A helical minibinder against a Streptomyces PRC-barrel protein

The target was a PRC-barrel domain-containing protein from Streptomyces, and the binder was a miniprotein of 67 residues. All the structures and binding outcomes described here were estimated by computation, and none has been measured.

Target sequence: MLFSEARGRPVIDLATAEAVGTISTCTLAGSPARITGLRLKAKGRARPEVDWDRIHAFGSDAVTVDAGDRIRDERDIEPSDPAHSRHDPLDKPVLAETGAGGGTLMDIDFDEATGEVRHLITTDGRITGDHLLEVGSYATIVTD

Starting design: SEEEVLEFMRDLAGVVIKRPEPTYDFEKNMRGAYKNQLAEMGVPDDPELQAQFERLLEIVKAIKAAQ

Folding the sequences together gives this model.
Amino acid sequence: MLFSEARGRPVIDLATAEAVGTISTCTLAGSPARITGLRLKAKGRARPEVDWDRIHAFGSDAVTVDAGDRIRDERDIEPSDPAHSRHDPLDKPVLAETGAGGGTLMDIDFDEATGEVRHLITTDGRITGDHLLEVGSYATIVTD
Amino acid sequence: SEEEVLEFMRDLAGVVIKRPEPTYDFEKNMRGAYKNQLAEMGVPDDPELQAQFERLLEIVKAIKAAQ
């Protein structure tokens, strides 16, 4: 499915039976190319983040999570935590490790059951998920 | 802009640091990527920008040597 189709879906925590927020964006990793987490829009200044492995079901009307007290605010992640280096890839440059331009990342085609990234959808076309190396603070880096 | 070239190079440095392959000539690749981004963005390779890139490259060399 396309990530753009998932944006705005409510996220319901099964532990509390309460809405945590709505899907705003995600984080990615390479090797293998996958969604690592969801970043949510919530009331006030909260910026909840839910790890992919806490998703119970990726439903068409709502995403259910089993996160309990493990929903983190992205602003509170320690610099030493591996999650601190996770970045939002959407609307940012796509660049090859050679420095060649790959356009702007517009959408992500992913498997809602596994979180596998099948394709990066850019202004310059599709890039197979196998070419994803890393999402940096500035750009998504891909192999040629 | 010059800052965008350096932001890309910092992101690429993260990729390079994580590559395990001892045969990967990361210095040649990083220098090539720097030149390509200057050309694509129309950014001149002035001495101050070059110096900032060389400092980043020396950091990457030190990290790779410690692995």

The starting design laid two helices against a patch of strands and loops. On the first helix, Phe8 rested against the target's Leu95, Gly99, Tyr138 and Ile141, while Glu4 and Glu7 flanked Tyr138. Asp11 hydrogen-bonded to the target's backbone from Ser137 to Ala139 and to the Ser137 side chain. Further along, Val15 touched the target's Leu133, Glu134 and Ile141, and Lys18 and Arg19 formed salt bridges with its Glu134 and Glu97, respectively. The second helix followed the target loop from Glu97 to Gly101, with Asn29, Asn36, Gln37 and Glu40 hydrogen-bonding to its backbone. Throughout, residues numbered up to 67 are the binder's, and higher numbers are the target's.

1. The variant with Leu12 to Phe and Gln37 to Asn was predicted to lose much of its affinity. Leu12, on the first helix, had lain against the target's Glu97, and Gln37, on the second, had bonded to the backbone of Gly99. A phenyl ring may have been too bulky, or the shorter amide poorly placed, but the variant could not be positioned reliably enough to tell. The starting design was retained.

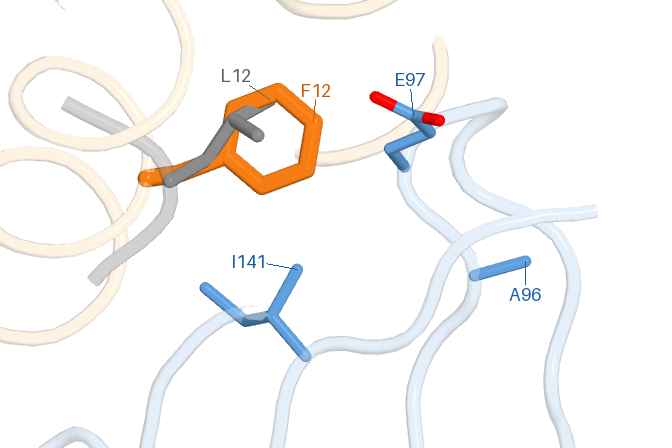
Leu12 to Phe near the target's Ala96, Glu97 and Ile141, with the old side chain gray, the new one orange and target residues blue, as in all the close-ups. The close-ups each come from a single predicted structure, whose polar contacts are dashed; the discussion ignores those that don't recur across predictions.

2. With Asp11 to Ser and Met41 to Lys, the binder appeared in the model to bind far less tightly. No dependable pose emerged. The carboxylate of Asp11 had been well suited to accepting hydrogen bonds from the target's Ser137 to Ala139 loop, a role that a short, neutral hydroxyl could probably fill only in part. Met41, on the second helix, had merely grazed Tyr138, although the charge introduced there may also have mattered.

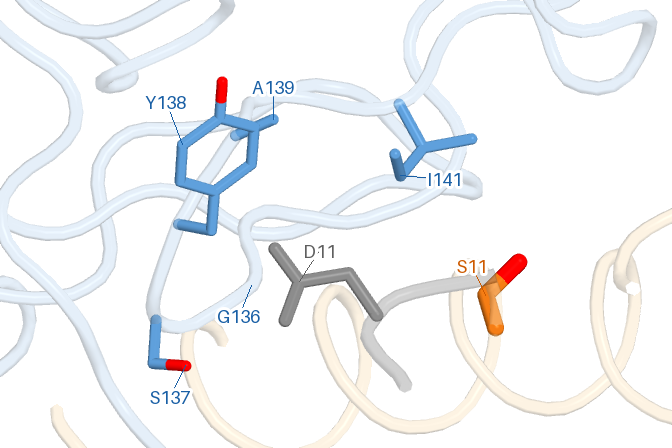
Asp11 to Ser, with the variant laid onto the earlier design's pose, beside target residues Gly136 to Ala139 and Ile141.

3. Against the best design so far, Asp11 to Leu with Gln37 to Thr was predicted to leave a much poorer binder. Its placement on the target was uncertain. Leucine is close to aspartate in shape but has no side-chain atom that can accept a hydrogen bond, so the loop's backbone amides would have lacked a partner. Threonine, shorter than glutamine and branched near the backbone, may also have fitted badly beside Gly99.

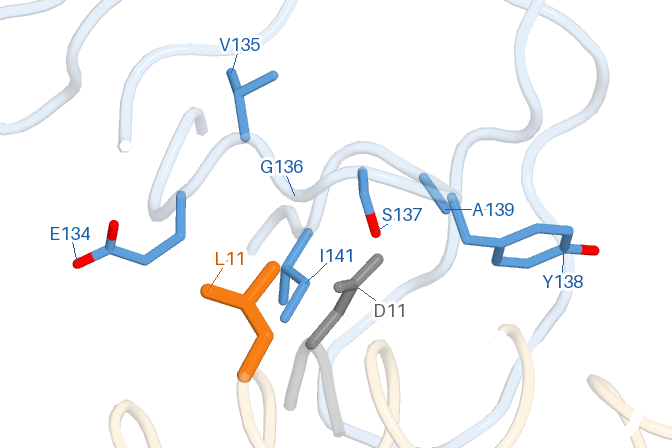
Asp11 to Leu beside target residues Glu134 to Ala139 and Ile141.

4. The complex carrying Phe8 to Ile and Val15 to Tyr was computed to bind far less tightly than the best design so far. Ile8 touched the target's Pro93 and Ala139 but had left the pocket of Leu95, Gly99, Tyr138 and Ile141. Tyr15 kept the valine's neighbours and reached Glu97 with a hydrogen bond. Elsewhere, Leu12 moved from Glu97 to Leu95 and the binder's Tyr24 engaged Glu97, while Glu4 stopped packing against Tyr138 and Asp11 against Ile141. The interface seemed to have shifted, with the new contacts failing to make up for the vacated pocket.

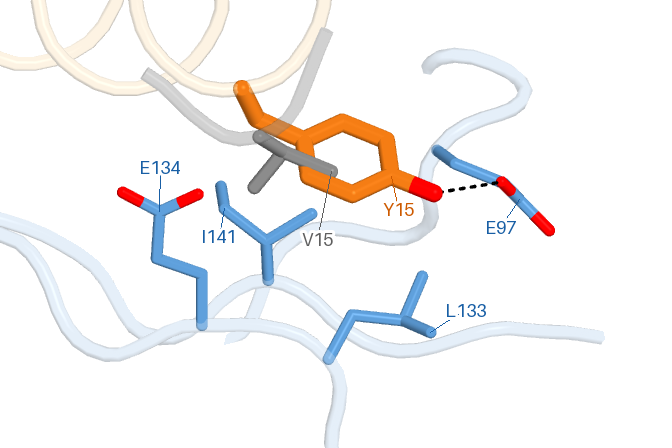
Val15 to Tyr among the target's Glu97, Leu133, Glu134 and Ile141.

5. The variant with Phe8 to His and Ala33 to Val suffered a large predicted loss of affinity. Histidine kept a ring at position 8, but a smaller and more polar one, probably a poor match for the target's Leu95 and Ile141. Ala33, on the second helix, had sat against Thr98, where valine may have been crowded. Without a trustworthy pose, neither explanation could be checked.

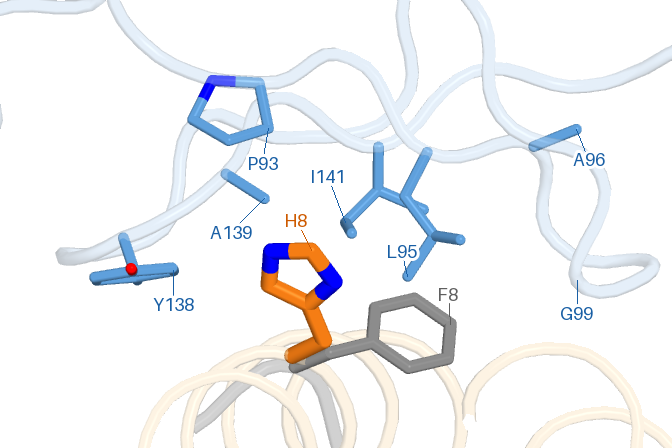
Phe8 to His near the target's Leu95, Gly99, Tyr138 and Ile141.

6. With Asp11 to Tyr and Ala33 to Tyr, the modelled binder appeared to hold the target far less tightly. The calculation did not settle on a binding mode. Both edits put a large ring where a small side chain had lain close to a target loop, Asp11 against Gly136 to Ala139 and Ala33 against Thr98. The tyrosine hydroxyl also lies too far out to be a likely substitute for the aspartate's carboxylate.

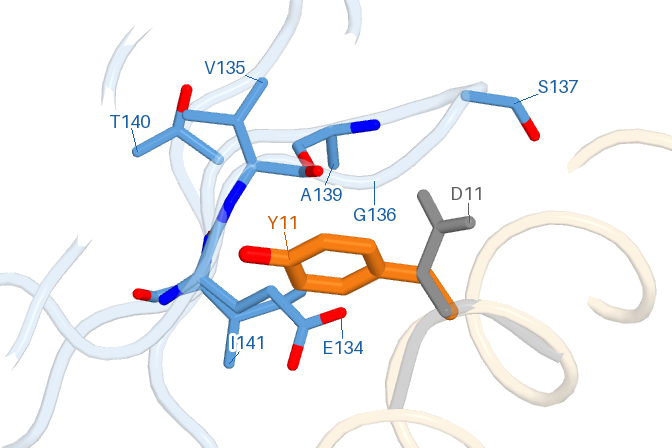
Asp11 to Tyr, with the variant laid onto the earlier design's pose, near the target's Gly136, Ser137, Ala139 and Ile141.

7. Phe8 to Trp together with Asp11 to Phe was predicted to make the binder much poorer than the best design so far. The variant had no well-defined position. Tryptophan may have overfilled the pocket beside the target's Leu95, but phenylalanine at position 11 could not have supplied the aspartate's hydrogen bonds in any case, so the design said little about tryptophan itself.

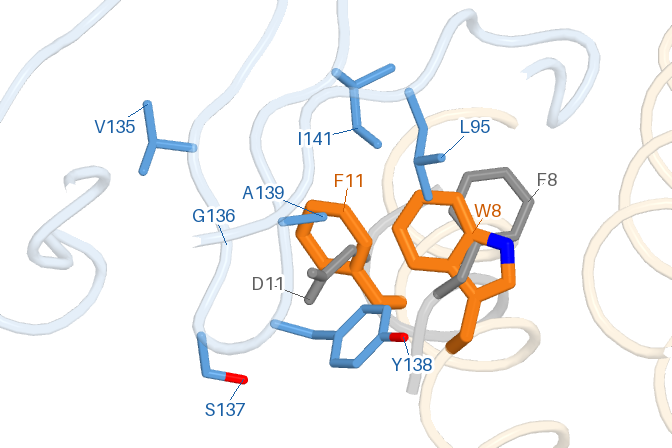
Asp11 to Phe and Phe8 to Trp near the target's Leu95, Gly136 to Ala139 and Ile141.

8. The complex with Gly14 to Val and Gln37 to Ala was predicted to bind more tightly than the best design so far. Gly14, on the first helix, had hardly reached the target's Glu134, whereas valine rested against it. Ala37 gave up the hydrogen bond to Gly99 and only brushed that residue, showing that the bond was dispensable here. Glu40 now packed against Gly101 and Met41 against Tyr138, although Lys18 no longer packed against Glu134 and Asn29 lost its bond to Glu97. Valine may have filled a gap while alanine let the second helix settle differently. Both edits were carried forward.

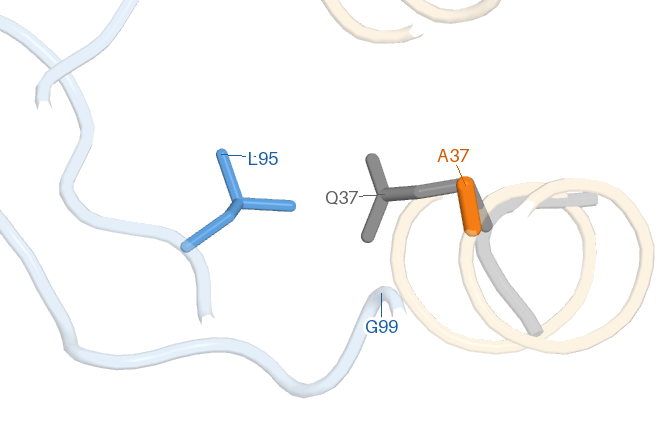
Gln37 to Ala beside the target's Leu95 and Gly99.

9. The variant with Glu4 to Phe and Asp11 to His was expected to lose a great deal of affinity. No convincing pose was found. Phenylalanine could not reproduce the hydrogen bond from Glu4 to the target's Tyr138, and histidine lacked the compact negative charge that had suited the Ser137 to Ala139 loop. The result matched those of the earlier Asp11 replacements, although each had come with a second edit.

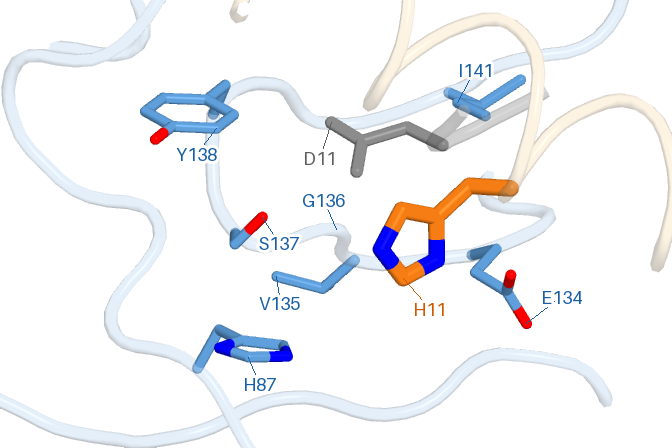
Asp11 to His near the target's His87, Glu134 to Tyr138 and Ile141.

10. With Glu4 to Asn and Leu12 to Met, the binder appeared by calculation to bind less tightly. Asn4 still lay against the target's Tyr138 but no longer hydrogen-bonded to it. Met12 kept the contact with Glu97 and extended to Ile141. The lost bond may have outweighed the added packing, though the flexible methionine could have carried a cost of its own.

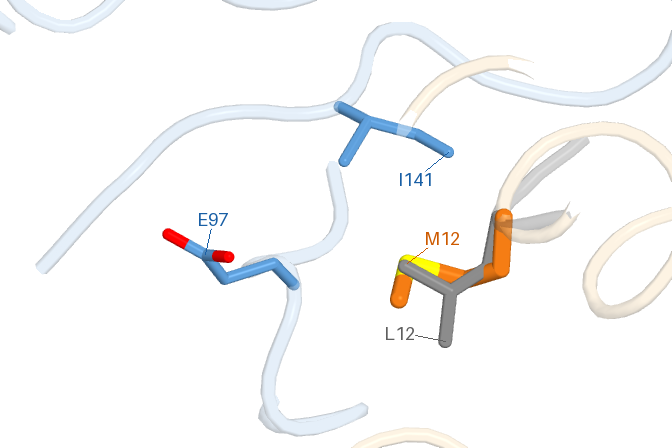
Leu12 to Met beside the target's Glu97 and Ile141.

11. Against the best design so far, Phe8 to Tyr with Val14 to Ala was predicted to leave the binder essentially unchanged. Tyr8 occupied the same pocket as phenylalanine, and its hydroxyl added hydrogen bonds to the target's backbone at Ala96 and Gly99. Ala14, however, scarcely reached Glu134. Met41 gained contact with Leu95, while Asp11 lost its bond to the Ser137 side chain. Gains and losses may have cancelled, and neither edit was kept.

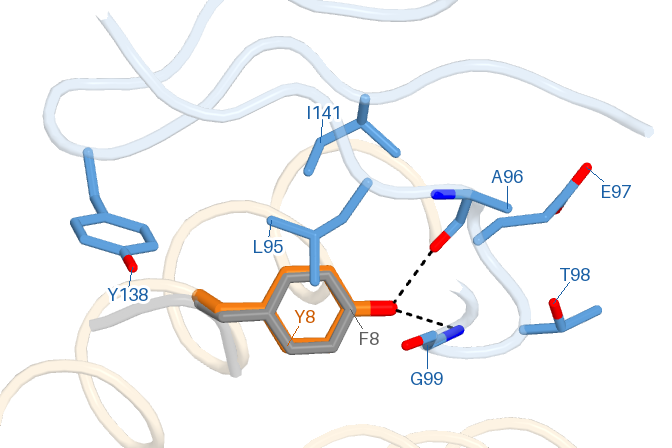
Phe8 to Tyr among target residues Leu95 to Gly99, Tyr138 and Ile141.

12. The complex bearing Glu7 to Ile and Phe8 to Tyr was modelled as binding less tightly than the best design so far. Ile7 lay against the target's Tyr138 as glutamate had, and Tyr8 again bonded to Ala96 and Gly99. Yet Tyr8 lost touch with Tyr138, Glu4 lost its bond to that residue, and Asp11 lost its bonds to the Ser137 side chain and the Tyr138 backbone. Since Tyr8 had kept hold of Tyr138 in the previous design, the branched isoleucine was the likelier source of the disturbance.

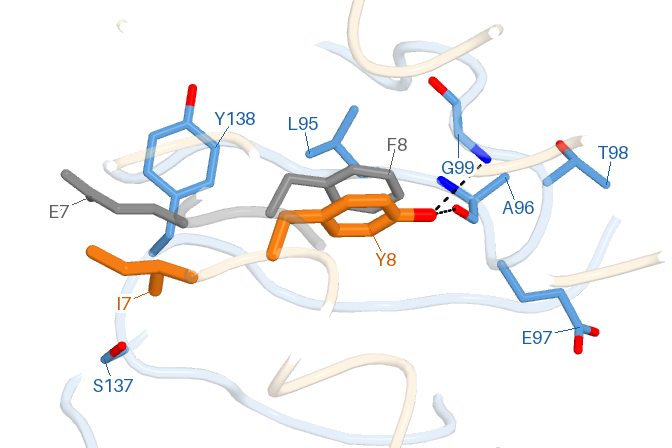
Phe8 to Tyr and Glu7 to Ile near target residues Leu95 to Gly99, Ser137 and Tyr138.

13. The variant with Phe8 to Tyr and Asn29 to His gained affinity in the prediction. Tyr8 kept all the pocket contacts of phenylalanine and bonded to the target's backbone at Ala96, Glu97 and Gly99. On the second helix, Asn29 had been left without a lasting contact, whereas His29 lay against Glu97 and bonded to its backbone. The two residues thus held the same loop from different helices, and the network around Asp11 survived. Tyrosine had brought no net gain with its other partners, so the benefit may have depended on histidine or on the pairing. Both edits were carried forward.

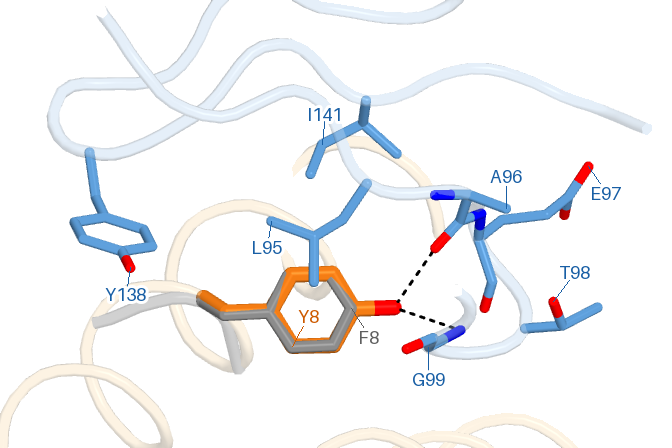
Phe8 to Tyr with the target's Leu95 to Gly99, Tyr138 and Ile141.

14. With Tyr8 to Val and Val15 to Ala, the binder was predicted to grip the target far less tightly. Its pose could not be established. Valine had neither the ring to span the pocket nor the hydroxyl to bond to the backbone, and alanine offered less surface to the target's Leu133 and Ile141. Trimming both residues probably hollowed out the hydrophobic centre of the interface.

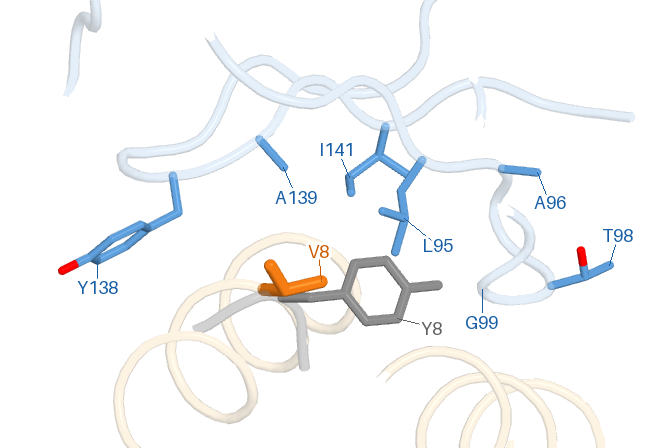
Tyr8 to Val near the target's Leu95, Ala96, Gly99, Tyr138 and Ile141.

15. Against the best design so far, Val14 to Glu with Glu40 to Asp was predicted to leave a poorer binder. Glu14 placed a negative charge close to the target's Glu134, where valine had packed without one. Asp40, on the second helix, kept the backbone hydrogen bond to Gly101 but no longer packed against it. Charge repulsion and shorter reach could each have contributed.

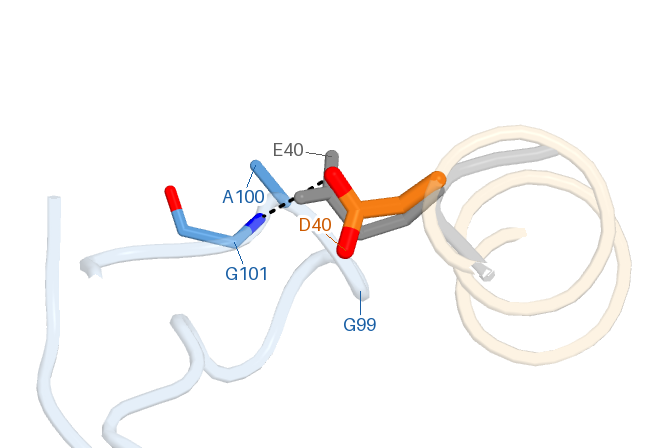
Glu40 to Asp beside the target's Gly99, Ala100 and Gly101.

16. The complex with Ala33 to Arg and Glu40 to Asp was computed to bind far less tightly than the best design so far. It yielded no reliable pose. Because Asp40 had been compatible with a defined complex in the previous design, suspicion fell mainly on arginine. Like valine and tyrosine before it, arginine may have been too large for the space against the target's Thr98, despite the nearby negative charge of Glu97.

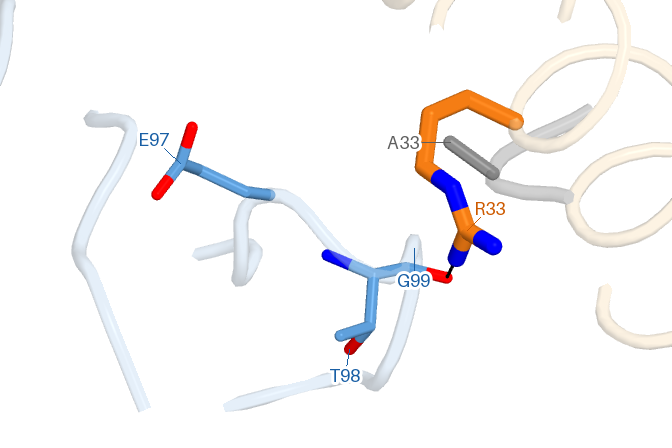
Ala33 to Arg beside the target's Glu97, Thr98 and Gly99.

The best design overall was design 13, which combined Phe8 to Tyr, Gly14 to Val, Asn29 to His and Gln37 to Ala. It was predicted to bind far better than the starting design, and its interface was modelled with confidence.

Final design: SEEEVLEYMRDLAVVVIKRPEPTYDFEKHMRGAYKNALAEMGVPDDPELQAQFERLLEIVKAIKAAQ

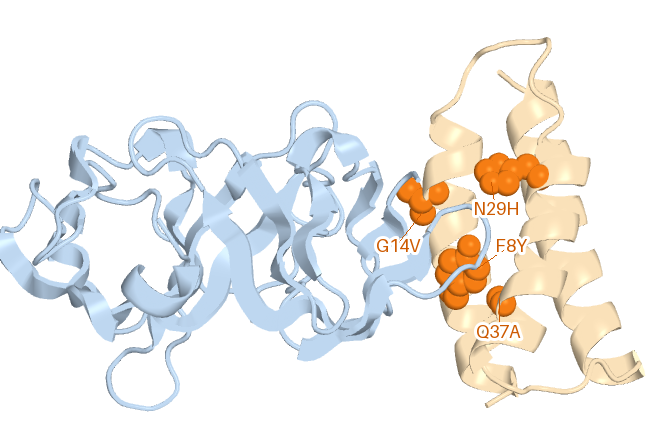
The whole final complex, with the target pale blue, the binder pale orange and the side chains that differ from the start shown as orange spheres.

Edits always came in pairs, so the preferences of single positions remained inferences. The predictions favored an interface centred on binder positions 8 and 11. Position 8 called for a six-membered aromatic ring in the pocket of Leu95, Gly99, Tyr138 and Ile141, with tyrosine also able to bond to the target's backbone. Position 11 called for aspartate facing the Ser137 to Ala139 loop, and every design that replaced it fared far worse.

Around this centre, the predictions favored glutamates at positions 4 and 7 beside the target's Tyr138, leucine at 12, and valines at 14 and 15 against the strand bearing Glu134. Lys18 and Arg19 complemented the target's glutamates, and Asn36 bonded to its Thr98 backbone, though these three were never varied. Along the Glu97 to Gly101 loop, the favored design had histidine at 29, alanine at 33 and 37, and the full reach of glutamate at 40. The predictions argued against shrinking the ring at 8, giving up the carboxylate at 11, placing a negative charge at 14 and adding bulk at 33.